Substitutions in a nanobody against an actinomycete NUDIX protein

The target is a NUDIX domain-containing protein from Actinomycetes, possibly a single domain of it.

Target sequence: MRRRIVRIATPTYTLGSVVLVMDEDRTRLLMLRQPPGRRWSLPAGLLNRREQPVEGGRRELAEETGIEADLAELVPADPCAVVHTSGRWVDNVFRLVRDPATTEITVDGHEVWDAAWHPVDDLPEMTRATAKLLAHYGLGPLAAGDPATEPPAAA

Starting nanobody, numbered sequentially along the chain: QVQLQESGGGLVQSGGSLRLSCAASRNILSFILMGWYRQAPGNQRELVASITSDGSTNYVDSVKGRFTISRDIAENTVYLQMNSLNPEDTAVYYCKGILEIGIVNVGYWGKGTQVTVSS

Folding the sequences together gives this model.
Amino acid sequence: MRRRIVRIATPTYTLGSVVLVMDEDRTRLLMLRQPPGRRWSLPAGLLNRREQPVEGGRRELAEETGIEADLAELVPADPCAVVHTSGRWVDNVFRLVRDPATTEITVDGHEVWDAAWHPVDDLPEMTRATAKLLAHYGLGPLAAGDPATEPPAAA
Amino acid sequence: QVQLQESGGGLVQSGGSLRLSCAASRNILSFILMGWYRQAPGNQRELVASITSDGSTNYVDSVKGRFTISRDIAENTVYLQMNSLNPEDTAVYYCKGILEIGIVNVGYWGKGTQVTVSS
């Protein structure tokens, strides 16, 4: 009885990886749009079984944007991980430096409708989850600290 | 684990009807979108019909007026009623559900069910 109760009470998490693709000066951010919504998000996905977070970030980036990166180019962000408001999902966050002028982007048009660079001071309308994640990195509408726009629980 | 299981496919004569079912392992309202896709040999998989969590539906033009997507929330099941079938509707039909997980939209597919329409 006690062991079953402890196992039920032990939290479990779904793990994903997110890649913040920016130019060297951090003036532009690569964002995606995926069906069914019009709102933007980031290169990201859930980890496969036994996949390391940096490998998951590289895989999802390539699949969603066509951008090929070496594992060494994917540097942990600060903070390196974010626990989402639900408390059941953790994203491991990496940074990748790329030049918008020379970086080819290829989307499949089915799972990813669009991918584009956006000025960090003029980011497009994004999903609520994306806005909350970006706020941890000083980006997006929730990083401004306006109480009317803050998420109900950041941690 | 999310699982989607299709049923109701089979062989039917032109002009006939079939109803496909997609049983989900979780509350179907938790998906931001559920839908039916089909793939005929030699073709890409294509959307047939979709339904959002708020109940809005969408159809590809070739099936409008003939197919109806619906759901039974209590049974966690999405349906595709297919009327006035013709041989061009022959395909494997797949159920898809989209979950919003963190910042990611994750698509889940069923295994598919064969629909064959004879002339």

All structures and binding effects described here are computed, not measured.

Design 1. Leu33Arg replaces a CDR1 leucine that rests against the target's Pro36. The calculation disfavors it and cannot place the binder reliably. A charged side chain is probably a poor partner for the nonpolar proline ring.

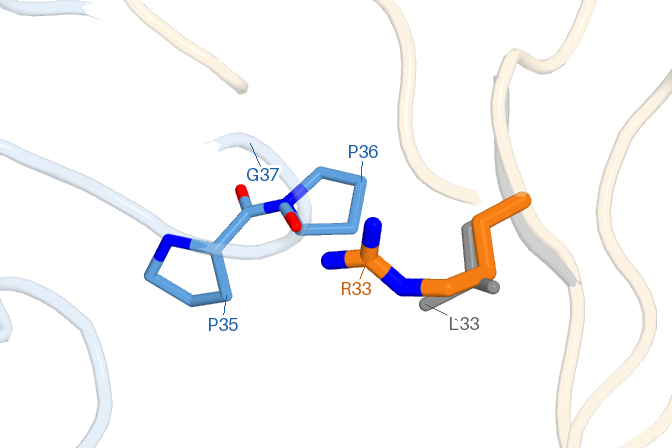
Leu33Arg laid onto the earlier pose near Pro35, Pro36 and Gly37, with the old side chain gray, the new one orange and target residues blue. Each close-up shows one of several predicted models, with close polar atoms joined by dashes; the discussion ignores those that don't recur across predictions.

Design 2. Ile101Leu + Gly102Ala alters CDR3, where Ile101 lies against the target's Trp89 and Gly102 grazes Trp89 and Ala129. By the model, this design is less likely to bind. Its pose is uncertain; either the altered branching or the added methyl group may disturb the loop's fit.

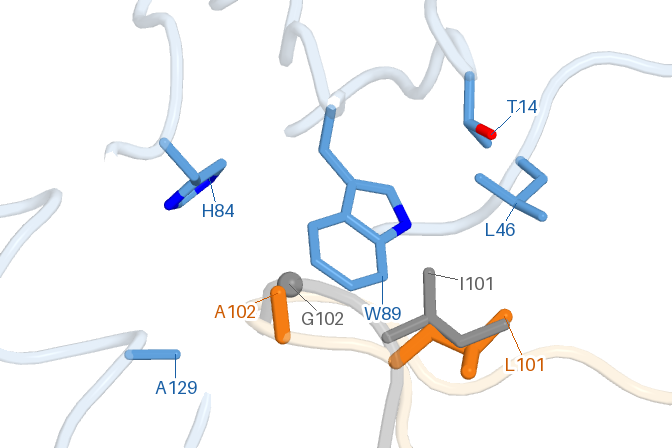
Ile101Leu + Gly102Ala with target residues including Leu46, Trp89 and Ala129.

Design 3. Ile32Phe enlarges another CDR1 residue touching the target's Pro36. The substitution is disfavored by the calculation, and no dependable pose emerges. The ring may be too bulky for this site.

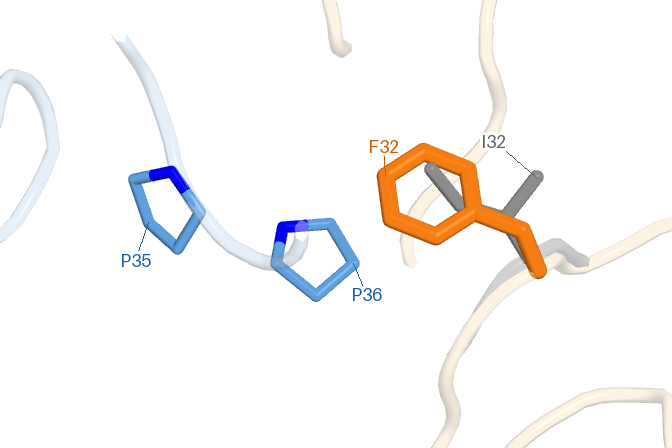
Ile32Phe laid onto the earlier pose beside target Pro35 and Pro36.

Design 4. Asn105Val changes a CDR3 residue that hydrogen-bonds to the backbone of the target's Pro35. Binding becomes less likely, by the model, and the arrangement is unresolved. Valine's side chain cannot form that bond, which may explain the loss.

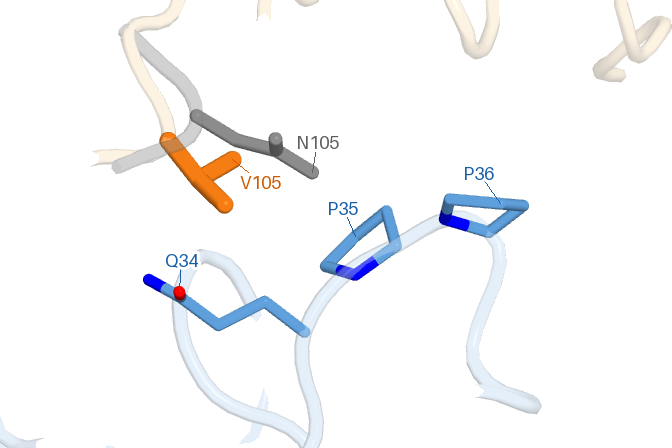
Asn105Val near target Gln34, Pro35 and Pro36.

Design 5. Ile103Met acts on the CDR3 residue nestled among the target's Val18, Leu42, Ala44, Ala129, Thr130 and Leu133. The calculation disfavors the design, leaving its placement in doubt. Methionine is also nonpolar, so this patch appears to prefer isoleucine's compact, branched shape.

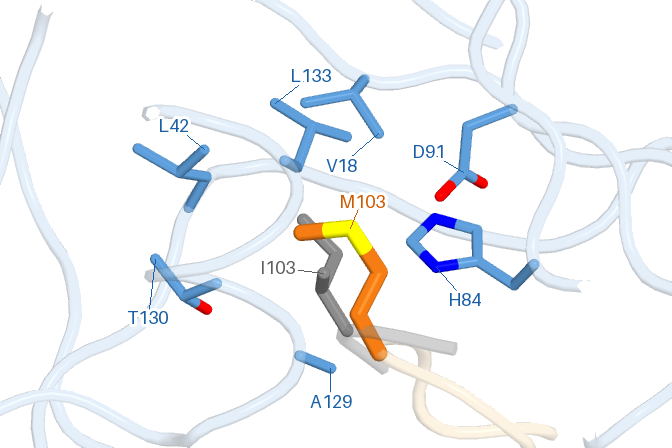
Ile103Met with target residues including Val18, Leu42, Ala129 and Leu133.

Design 6. Tyr108Trp exchanges a CDR3 aromatic residue that has no lasting contact with the target. The calculation is essentially indifferent, and the baseline remains the starting sequence. Tryptophan makes no persistent contact either, which presumably accounts for the tie.

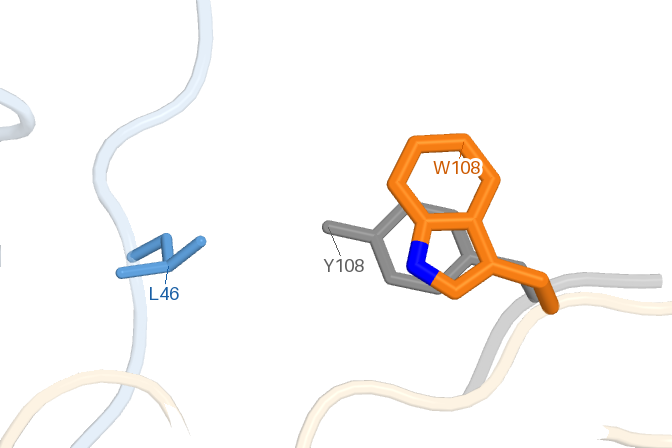
Tyr108Trp and target Leu46.

Design 7. Asn105Glu returns to the binder's hydrogen bond with the target's Pro35 backbone. The model rates this design less likely to bind and finds no trustworthy pose. Glutamate is polar, but unlike asparagine it normally cannot donate a side-chain hydrogen bond to a backbone carbonyl.

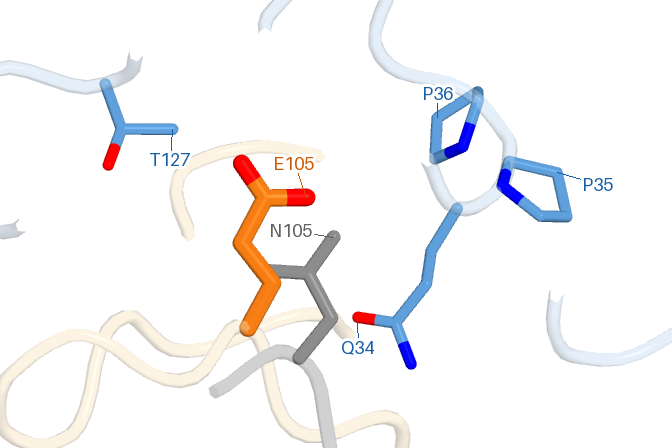
Asn105Glu near target Gln34, Pro35, Pro36 and Thr127.

Design 8. Leu33Tyr + Gly107Ser changes the leucine against the target's Pro36 and a CDR3 glycine without stable contacts. The pair is favored by the calculation and becomes the baseline. Tyr33 keeps the Pro36 contact, while Ser107 brushes the target's Glu111. Aromatic rings often sit well against proline, although neither substitution can be credited alone.

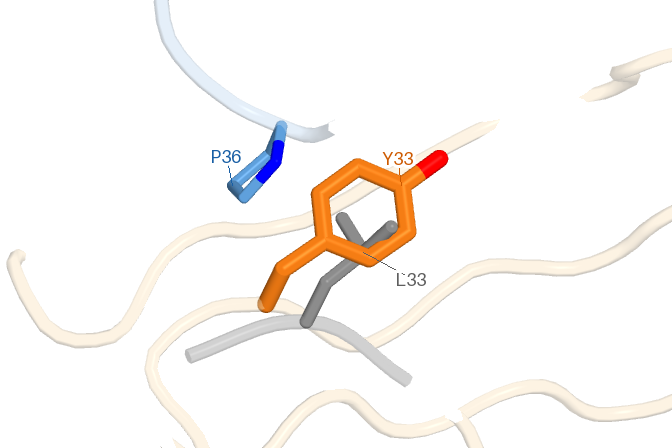
Leu33Tyr beside target Pro36.

Design 9. Ile98Leu + Gly102Lys alters two CDR3 residues with light contacts: Ile98 to the target's Pro35 and Pro36, and Gly102 to its His84, Trp89, Asp91 and Ala129. By the model, binding is far less likely. No clear pose results. Position 102 may lack room for a side chain, as design 2 also suggests, but both designs carry a second substitution.

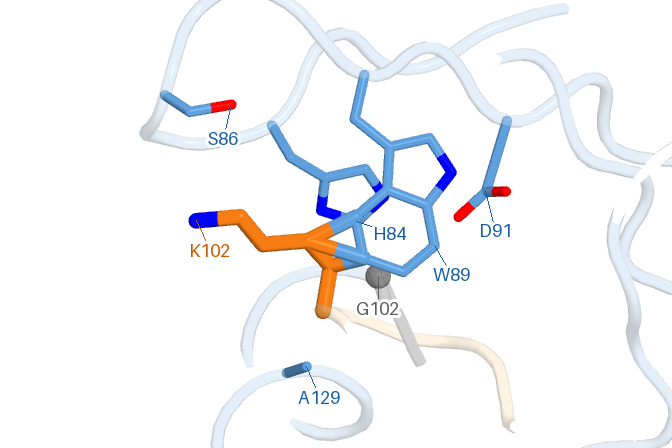
Gly102Lys with target His84, Ser86, Trp89, Asp91 and Ala129.

Design 10. Ile103Glu + Ser107His replaces the isoleucine in the target's nonpolar patch around Val18 and Leu133, and the serine skimming its Glu111. The calculation strongly disfavors the pair and yields no credible placement. Burying a carboxylate in that patch is the likeliest cost, though histidine may contribute.

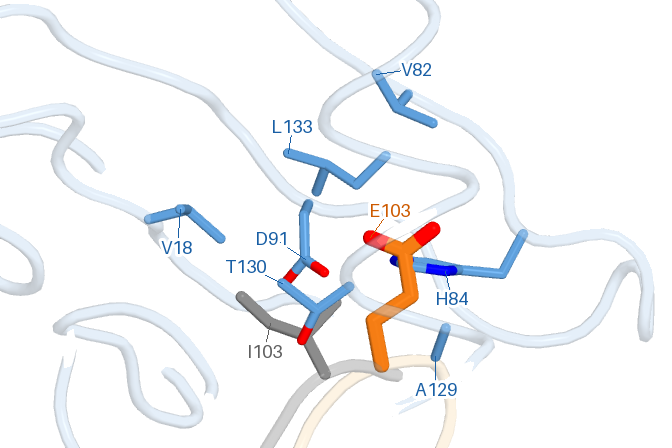
Ile103Glu laid onto the earlier pose among target residues including Val18, Ala129 and Leu133.

Design 11. Glu100Phe + Asn105His changes a CDR3 glutamate lightly touching the target's Trp89 and Thr127, and the asparagine bonded to its Pro35 backbone. This design is less likely to bind, by the model, and its pose is unsettled. Histidine may not reproduce asparagine's bonding geometry; the phenylalanine's share is unknown.

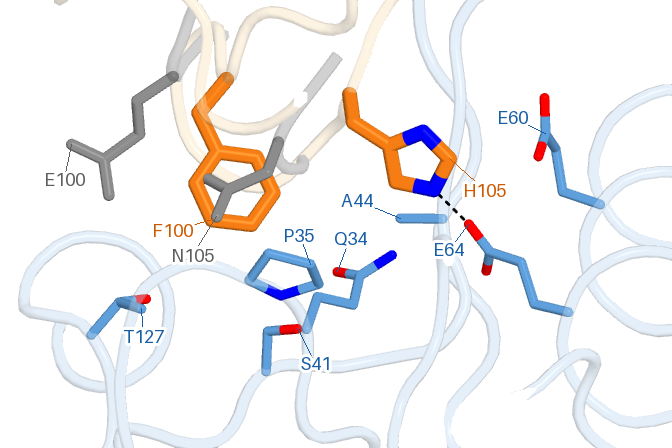
Glu100Phe + Asn105His with target residues including Gln34, Pro35 and Thr127.

Design 12. Val104Tyr enlarges a CDR3 residue lying against the target's Ala44 and Gly45. The calculation favors it, making this the new baseline. Tyr104 retains those contacts, reaches the target's Gly16, Val18, Leu46 and Trp89, and hydrogen-bonds to its Asp91. Small target residues probably leave space that the ring fills. The pose also shifts: the binder's Tyr37 hydrogen-bonds to target Glu111, its Lys96 nestles against that glutamate, and its Leu47 meets target His110. In exchange, the binder's Tyr33 leaves Pro36 and its Ile103 leaves Leu42 and Thr130.

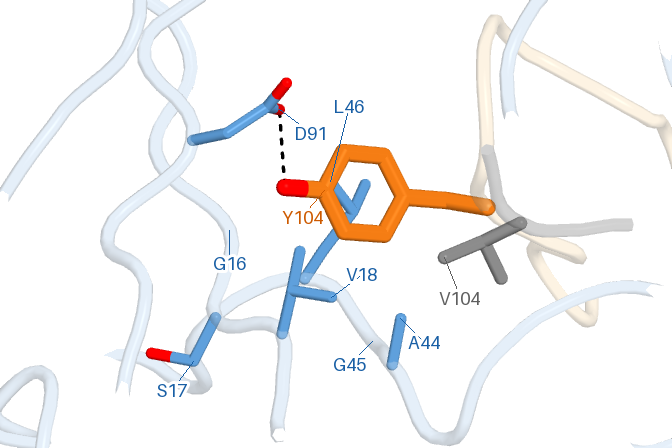
Val104Tyr with target residues including Gly16, Ala44, Gly45 and Asp91.

Design 13. Ile98Ala + Tyr104Arg replaces the isoleucine now against the target's Glu111 and the tyrosine bonded to its Asp91. The model finds binding less likely. Ala98 has no lasting contact. Arg104 forms a salt bridge with Asp91 and keeps Ala44, Gly45 and Leu46, but loses Gly16, Val18 and Trp89. The binder shifts, regaining target Pro36 and Leu42 while its Tyr37 and Leu47 release Glu111 and His110. The salt bridge apparently cannot offset the combined losses.

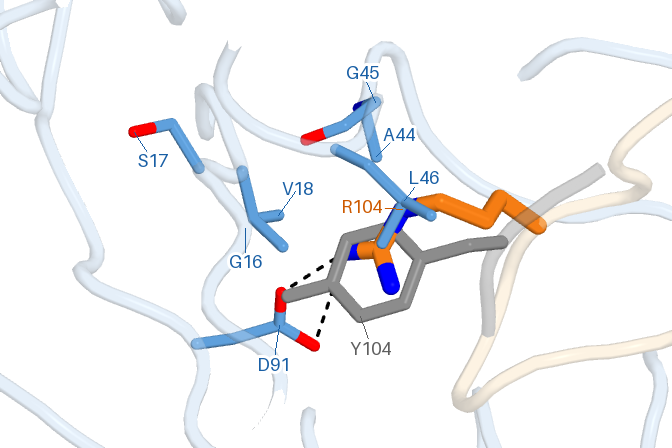
Tyr104Arg with target residues including Ala44, Gly45, Leu46 and Asp91.

Design 14. Tyr104Phe removes only the hydroxyl that bonds to the target's Asp91. It is strongly disfavored by the calculation. Phe104 keeps the tyrosine's contacts apart from Trp89 and the hydrogen bond. The hydroxyl therefore seems central, perhaps because a ring alone shields Asp91 from water without offering it a partner.

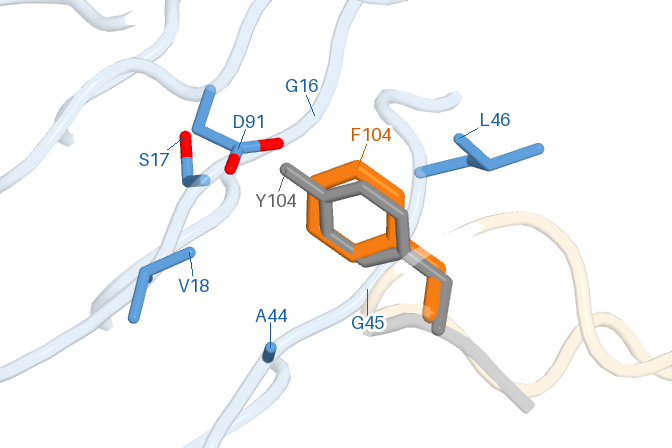
Tyr104Phe with target residues including Val18, Gly45 and Asp91.

Design 15. Tyr33Asp + Asn105Ser changes the tyrosine now against the target's Pro35 and Glu111, and the asparagine now hydrogen-bonded to its Gln34. By the model, the design is much less likely to bind. Ser105 preserves the bond, whereas Asp33 touches Pro36 instead. In the shifted pose the binder's Arg45 meets target His110, but its Ile32, Tyr37 and Leu47 lose their target partners. Trading a ring for a negative charge near Glu111 is a plausible cause, though not an isolated one.

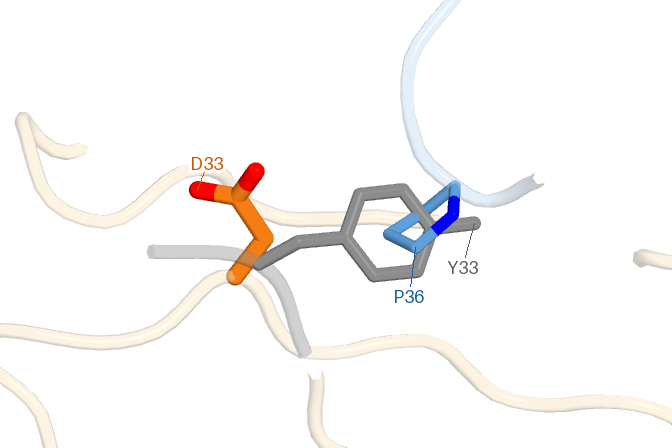
Tyr33Asp beside target Pro36, with the old binder laid onto the new pose.

Design 16. Ile101Asp + Ile103Arg puts charges where the binder meets the target's Trp89 and its Val18, Ala129 and Leu133. The calculation heavily disfavors this design, and the binder's position is indeterminate. These nonpolar surfaces probably cannot repay the cost of stripping water from charged groups.

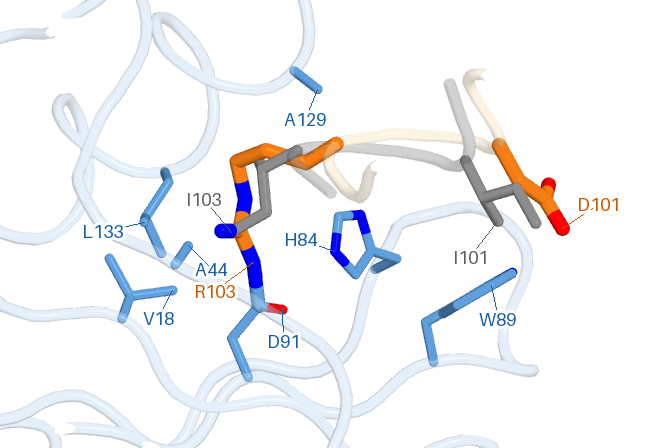
Ile101Asp + Ile103Arg with target residues including Val18, Trp89, Ala129 and Leu133.

Design 17. Ile32Val shortens the CDR1 residue against the target's Pro36. Binding is more likely, by the model, and the substitution joins the baseline. Val32 touches both Pro35 and Pro36, although the binder's Asn105 loses its bond to target Gln34. Together with design 3, this suggests that a smaller side chain settles more closely against the prolines.

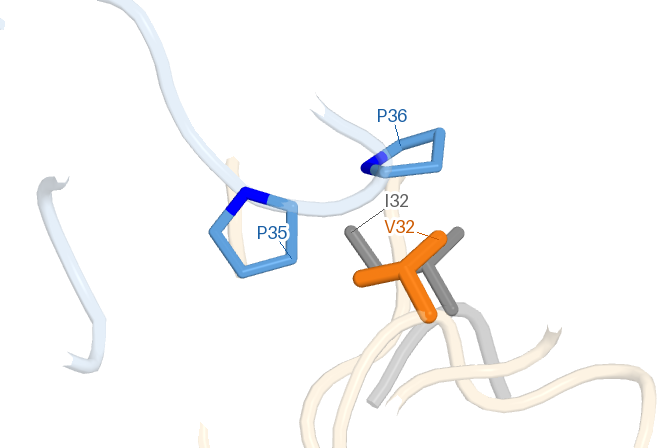
Ile32Val beside target Pro35 and Pro36.

The best design overall carries Ile32Val + Leu33Tyr + Val104Tyr + Gly107Ser. The calculation favors it greatly over the start, with moderate confidence in its interface.

Final sequence: QVQLQESGGGLVQSGGSLRLSCAASRNILSFVYMGWYRQAPGNQRELVASITSDGSTNYVDSVKGRFTISRDIAENTVYLQMNSLNPEDTAVYYCKGILEIGIYNVSYWGKGTQVTVSS

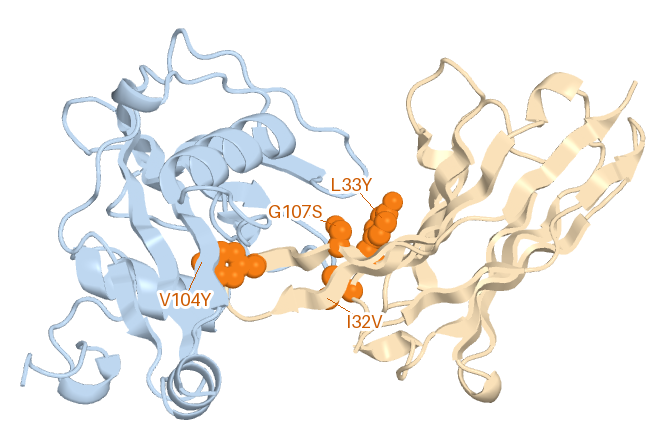
The final complex, with the target pale blue, the binder pale orange and side chains that differ from the start as orange spheres.

Against this target, the predictions favor a largely nonpolar CDR3 with one well-placed hydroxyl. Binder position 104 wants tyrosine, its ring over the target's Gly16, Ala44 and Gly45 and its hydroxyl bonded to Asp91. Isoleucine suits position 103 against Val18, Ala129 and Leu133, and position 101 against Trp89. In CDR1, a small branched residue at 32 fits the target's Pro35 and Pro36, and tyrosine at 33 bridges Pro35, His110 and Glu111. The binder's Tyr37, Lys96 and Ile98 also engage Glu111, with Lys96 forming a salt bridge, while its Leu47 and Asn58 engage His110.

The predictions argue against charges at binder positions 33, 101 and 103, a bulky ring at 32, and loss of the hydroxyl at 104. Gly102 and Asn105 are best retained, since every design replacing them is disfavored, although the glycine is never changed alone and the asparagine's hydrogen bond is absent from the final model.